Client: A tryptophan sits in a loop at the binding site of my target, a PepSY domain-containing protein from Pseudomonadota. The target sequence is: MTHLKPVTLLLSMIAMAGAATAQASDRCDVPEDQWQPQQALEQQLTDQGWTIKNIKVDSGCYEAYAIDADGKRREVYFDPQSLEPVSEDED

My starting nanobody is: QVQLQESGGGLVQAGGSLRLSCAASGTTSNILGAGWYRQAPGKERELVASIFFTGFTNYADSVKGRFTISRDNAKNTVYLQMNSLKPEDTAVYYCAVRKRRGIVSGGRFDYWGQGTQVTVSS

Backbone model:
């Protein structure tokens, strides 16, 4: 009934699980010194008729939550150097 | 693999109009965007206009108000309507398309057409 001894516990410190998560792939791979300021993305979105709800940094990209020019809710990732859209989250 | 075929170029008088077409064939899923570039003799190739899956469009300052990029997804075709043409618009025009990749490598387009000549006479 009881789980005794797992003296084997002395080995359970396998930090392997932690190491496996250390290399998350970024969706954008742009050095920070080449990023355009967030204000530039905001201007581009506004120029395209979008209404910005929020912009954050995620996976090495800017991620914008916005209403597009047709009134549709969008969640789009943007390359931080080119400011081009690079992917969109879907349901 | 995507193949691009441009058409609609030719000779036109200044002030005239042309409409370029770029038909995409092959594996056309996951296209993120398309654009038109041009290269005049002795000059670097330059972006003229681009359109992305979000509906975003961008234009070179020299063509704003005169050129319009659009797309027809049912035909996998991108258009460039060129109005009020000037002799300075004379160039070979290239269509380019970018497809989605797992990691974004900048704003470059991945596939190119062979180009179509536009010549605007004064």
């Amino acid at each position: 009934m009881t789980h005794l001894k797992p003296v084997t516990l002395l080995l359970s410190m396998i930090a392997m699980a932690g190491a496996a998560t250390a290399q998350a792939s970024d969706r954008c791979d742009v050095p920070e010194d080449q990023w355009q300021p967030q204000q530039a993305l905001e201007q581009q979105l506004t120029d395209q008729g979008w209404t910005i709800k929020n912009i954050k940094v995620d996976s090495g990209c800017y991620e914008a939550y916005a209403i597009d020019a047709d009134g549709k809710r969008r969640e789009v990732y943007f390359d931080p150097q080119s400011l081009e859209p690079v992917s969109e989250d879907e349901d | 693999q995507v193949q691009l075929q441009e058409s609609g170029g030719g000779l036109v008088q200044a002030g005239g109009s042309l409409r370029l077409s770029c038909a995409a064939s092959g594996t056309t899923s996951n296209i993120l965007g398309a654009g038109w570039y041009r290269q005049a003799p002795g000059k670097e190739r330059e972006l003229v206009a681009s359109i992305f899956f979000t509906g975003f469009t961008n234009y070179a300052d020299s063509v704003k108000g005169r050129f319009t990029i659009s797309r027809d997804n049912a035909k996998n075709t991108v258009y460039l309507q060129m109005n009020s043409l000037k002799p300075e618009d004379t160039a070979v025009y290239y269509c380019a398309v970018r497809k989605r990749r797992g990691i974004v490598s900048g704003g470059r387009f991945d596939y190119w057409g062979q180009g179509t000549q536009v010549t605007v006479s004064s």

Consultant: That tryptophan is W50, numbering each chain sequentially rather than by an antibody scheme. The binder's CDR2 lies against it and target P85, while CDR3's R98 forms a salt bridge with target E84. All structures and outcomes here are computed, and no binding has been measured.

Client: Binder F56 rests on target Q44, L45, Q48, W50 and F78, while G106 has no steady contact. How does F56I with G106P change binding?

Consultant: It boosts predicted binding, so this mutant becomes the running best. I56 keeps Q48, W50 and F78, P106 meets target D79, and binder I103 gains target C28 and D29. Proline may steady CDR3, but either change could be responsible.

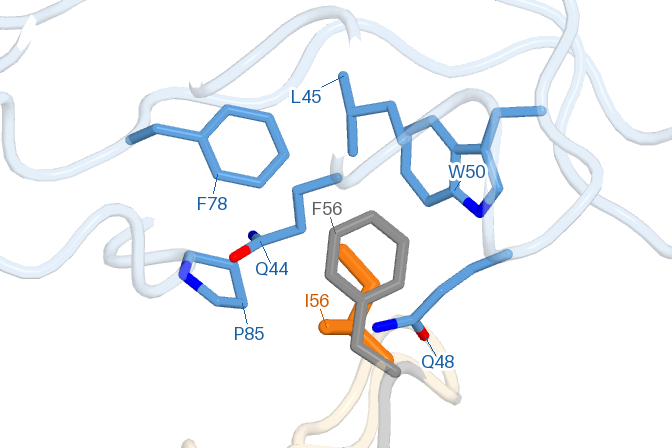
F56I beside target Q44, L45, Q48, W50, F78 and P85, with the old side chain gray, the new one orange and the target blue. Each close-up shows one of several predicted models, with close polar atoms joined by dashes; a bond that most other predictions lack is treated as absent in the text.

Client: Binder V104 leans on target V86. Is V104S stronger or weaker?

Consultant: Neither; the prediction is about equal, so the running best stands. Serine only grazes target S25, D26 and R27, and binder I103 loses C28 and D29. Those lost contacts seem dispensable.

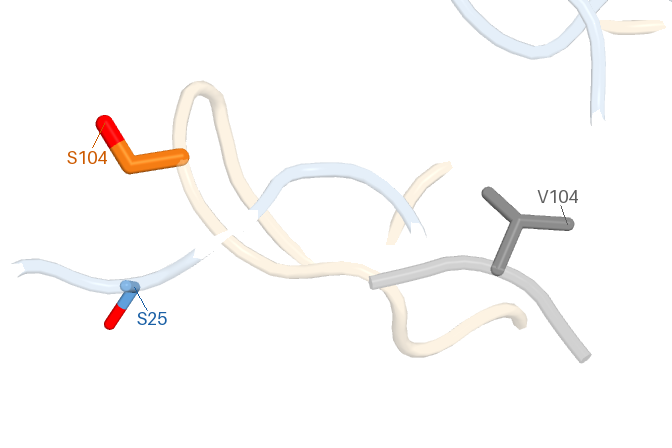
V104S near target S25, with the old binder laid onto the new pose.

Client: Binder F53 covers target P85, S87 and E88, I103 meets R27, C28 and D29, and P106 touches D79. Does combining F53T, I103R and P106S give a stronger binder?

Consultant: No, it is predicted weaker, with no reliable pose. Losing the aromatic ring or the rigid proline could matter, but the changes come together.

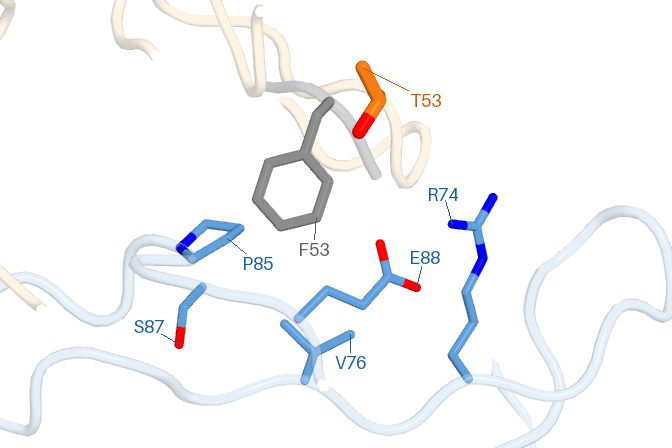
F53T with target R74, V76, P85, S87 and E88.

Client: Binder L32, in CDR1, brushes target V86, G55 brushes Q48, and V104 rests on V86. What are L32R, G55W and V104I together likely to do?

Consultant: Likely diminish binding greatly. No convincing pose emerges. Tryptophan may crowd the space that glycine occupies, though the other changes could contribute.

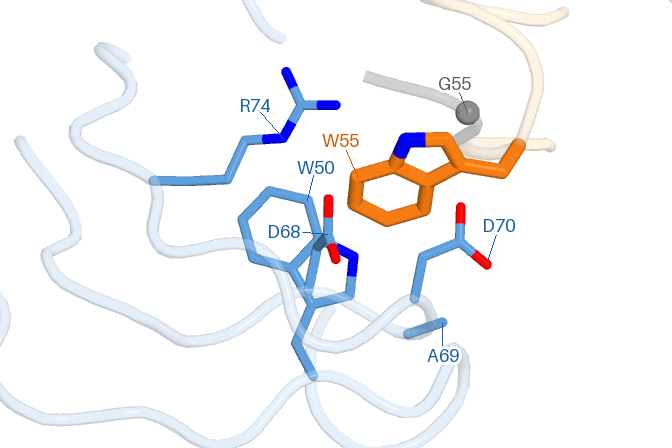
G55W laid onto the earlier pose, near target W50, D68, A69, D70 and R74.

Client: Binder R100 lies close to target R27, another positive charge. Does R100L weaken or strengthen the grip?

Consultant: It weakens the predicted grip. Leucine just skims target V86. Removing a possible repulsion might be expected to help, so the contacts don't explain this.

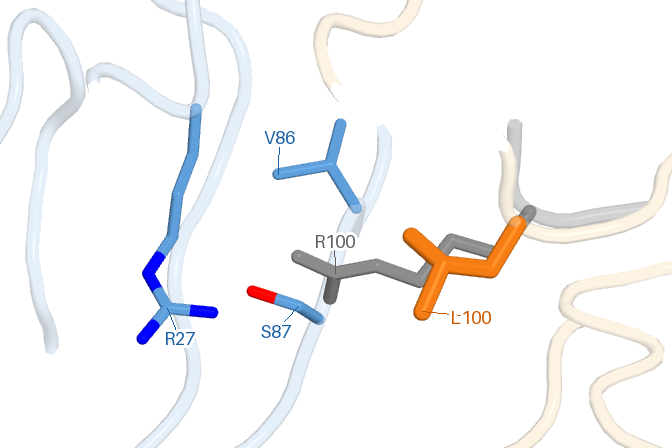
R100L near target R27, V86 and S87.

Client: Binder I103 lies against target R27, C28 and D29. How does I103R alone affect binding?

Consultant: It leaves predicted binding as is, and is not kept. Arginine touches only D29, without a salt bridge. This position appears tolerant.

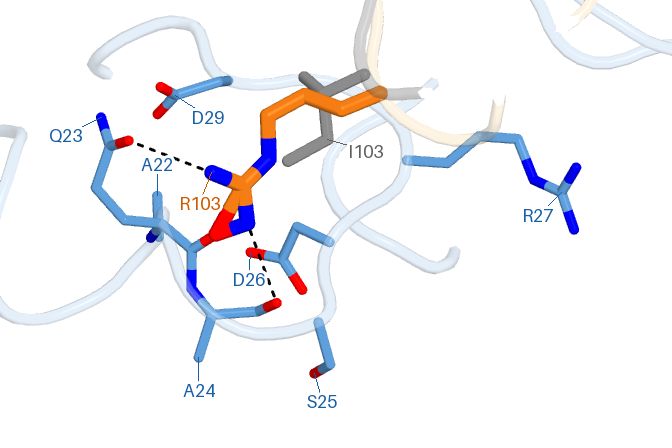
I103R beside target residues A22 through R27 and D29.

Client: Binder L32 has just its light contact with target V86. Stronger or weaker for L32F?

Consultant: Far weaker in the prediction, with no dependable pose. The ring may fit poorly among the binder's current side chains.

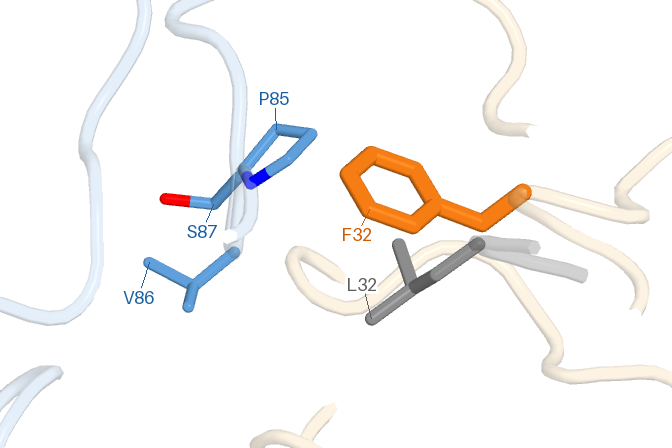
L32F near target P85, V86 and S87.

Client: Binder G55 hardly reaches target Q48. Does G55T beat the running best?

Consultant: No, it is predicted weaker. Threonine grazes target Q48, W50 and A69, and the pose shifts. Binder L32 gains P85 and S87, F53 trades S87 for W50, and T54 loses W50 and V76. Glycine's small size or backbone freedom probably helps seat CDR2.

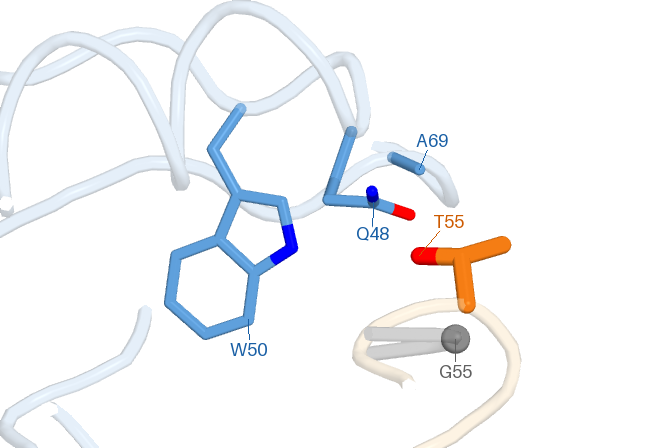
G55T near target Q48, W50 and A69, with the old binder laid onto the new pose.

Client: Binder F52 sits on target E84 and P85, and R100 is near R27. What is F52L with R100P likely to do?

Consultant: Likely diminish binding sharply, and the pose is uncertain. Leucine lacks a flat face to lay against P85, and proline may distort CDR3; either could be at fault.

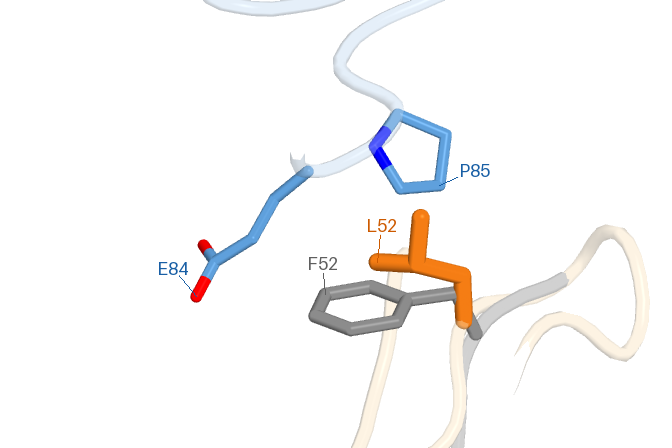
F52L laid onto the earlier pose, beside target E84 and P85.

Client: Binder T54 touches target W50, V76 and P85, I56 touches Q48, W50 and F78, and V104 touches V86. Do T54V, I56L and V104S together weaken or strengthen the grip?

Consultant: They strengthen the predicted grip, and all carry forward. V54 adds target R74 and E88, and L56 adds L45 in the target's helix. S104 has no steady partner, and binder I103 loses C28 and D29. Since V104S alone is neutral, the gain probably comes from CDR2: valine swaps a hydroxyl for a methyl on a greasy patch, and leucine reaches farther.

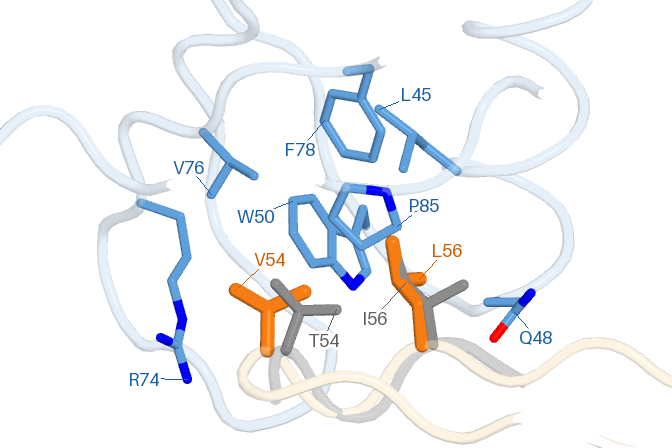
I56L and T54V against target L45, Q48, W50, R74, V76, F78 and P85.

Client: Binder F53 covers target P85, S87 and E88, and T57's backbone hydrogen-bonds to Q48. How does F53I with T57M change binding?

Consultant: It erodes predicted binding. M57 keeps the backbone bond, but I53 only brushes target R74 and E88, and the pose moves. The lost ring is a plausible cause, though not isolated.

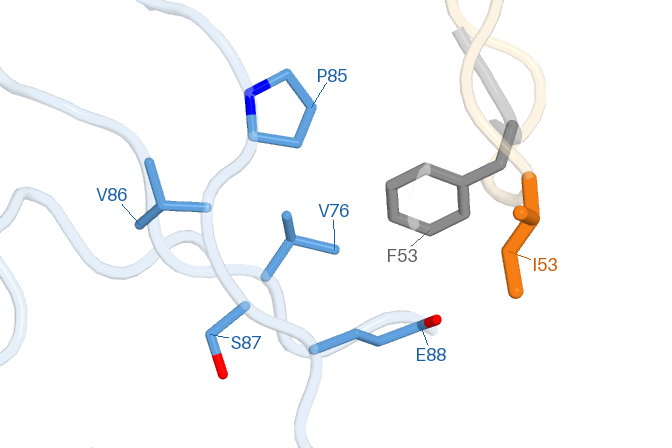
F53I near target V76, P85, V86, S87 and E88.

Client: Binder V54 contacts target W50, R74, V76, P85 and E88, and P106 contacts D79. Stronger or weaker for V54M with P106Y?

Consultant: Much weaker, as modelled. M54 loses V76 and E88, and binder F53 loses S87, although Y106 keeps D79 and adds target V30. Methionine may fit less snugly, or CDR3 may miss its proline.

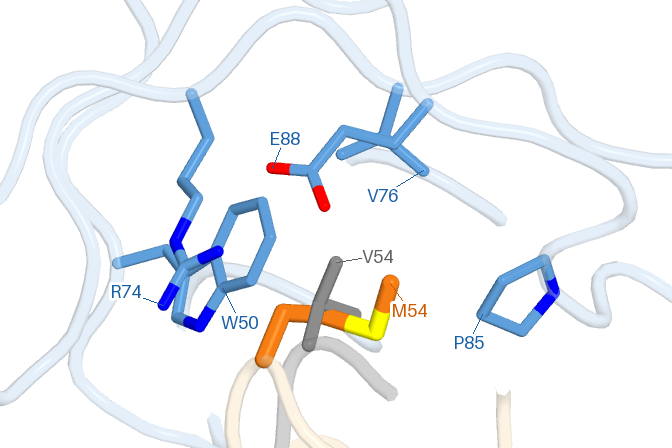
V54M among target W50, R74, V76, P85 and E88.

Client: Binder N58 scarcely touches target Q44. Is N58R stronger than the running best?

Consultant: Yes, it is predicted stronger and becomes the running best. Arginine hydrogen-bonds to Q44 and the backbone of target S82 and L83, and forms a salt bridge with E84. Binder T57 adds another bond to Q48, and I103 meets R27. Arginine's length and charge likely let it reach partners that asparagine cannot.

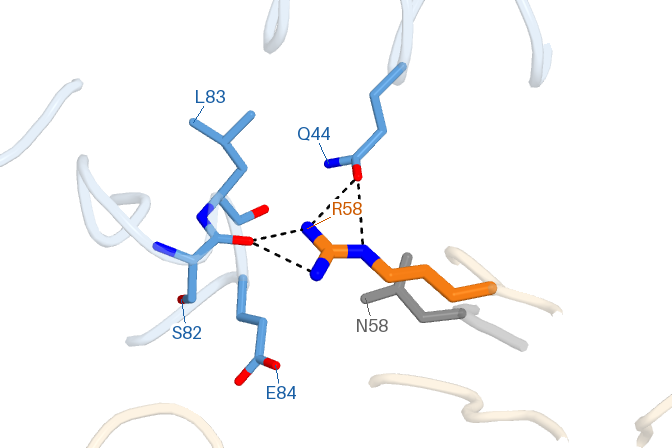
N58R with target Q44, S82, L83 and E84.

Client: Binder G102 has no steady contact, and I103 rests on target R27. What is G102R with I103R likely to do?

Consultant: Likely nothing to binding, so neither is kept. R102 and R103 hydrogen-bond to the backbone of target S25 and D26 respectively, while binder S104 meets C28 and bonds to D79. Exposed bonds may add little, and R102 sits near the like-charged R27.

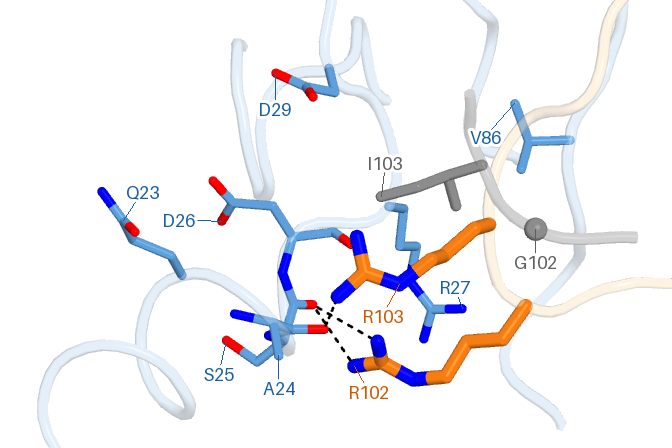
I103R and G102R near target residues Q23 through R27, D29 and V86.

Client: Binder F52 lies on target E84 and P85, and G107's backbone hydrogen-bonds to E84. Does F52L with G107E weaken or strengthen the grip?

Consultant: It greatly weakens the predicted grip, leaving no trustworthy pose. Glutamate could repel E84. Both F52L mutants fare badly, which points to the ring, but neither isolates it.

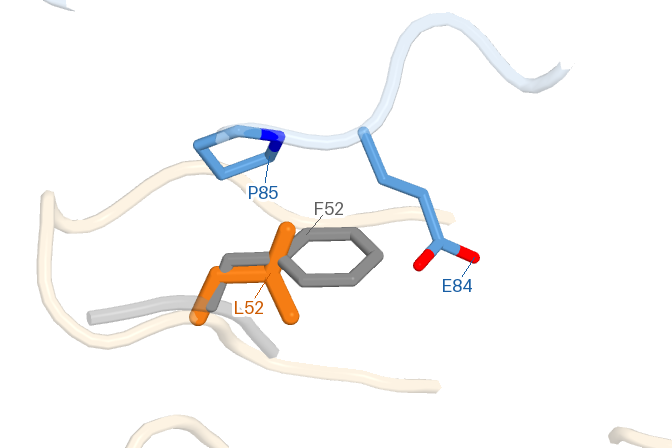
F52L beside target E84 and P85.

Client: Binder L32 grazes target V86, F53 spans P85 through E88, and I103 touches R27. How do L32F, F53I and I103R together change binding?

Consultant: They leave predicted binding about the same, and are not kept. In a shifted pose, F32 covers P85, V86 and S87, while I53 only skims target R74. Binder R103 bonds to D26's backbone, R100 and R101 gain S87, and G102 gains R27, but V54 loses V76 and R58 loses L83. F32 may take over the space F53 vacates, which could explain why L32F fares badly with F53 present, though other positions also differ.

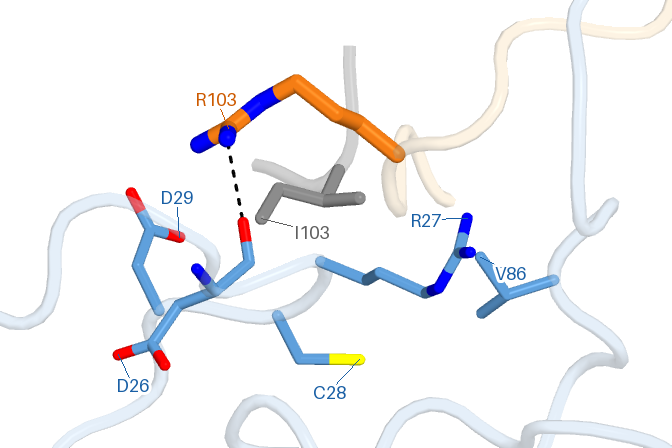
I103R near target D26, R27, C28, D29 and V86.

Client: Which design is best overall?

Consultant: The one carrying T54V, F56L, N58R, V104S and G106P: QVQLQESGGGLVQAGGSLRLSCAASGTTSNILGAGWYRQAPGKERELVASIFFVGLTRYADSVKGRFTISRDNAKNTVYLQMNSLKPEDTAVYYCAVRKRRGISSPGRFDYWGQGTQVTVSS

It is predicted to bind far better than the start, with moderate confidence in its interface.

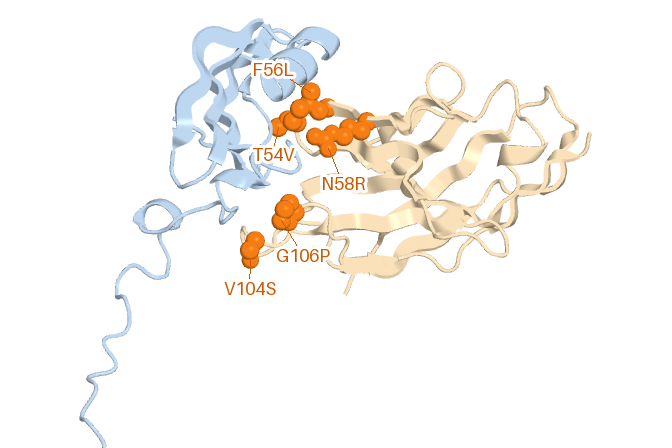
The final complex, target pale blue and binder pale orange, with side chains that differ from the start as orange spheres.

Client: What does this target want from a binder?

Consultant: The predictions favor an interface carried by CDR2. That means phenylalanines at binder 52 and 53 over target P85, compact valine at 54 against W50 and V76, glycine at 55, and leucine at 56 against L45, W50 and F78. T57 bonds to target Q48, and arginine at 58, the clearest single gain, joins binder R98 in pairing with target E84.

In CDR3 they favor keeping R100, P106 and G107, while 102 to 104 tolerate the polar changes tried. They argue against enlarging binder 55, replacing R100 with leucine, or adding a ring at 32 while F53 remains. Less certainly, since these changes come in combinations, avoid removing the ring at 52, lengthening 54, or placing an acid near target E84.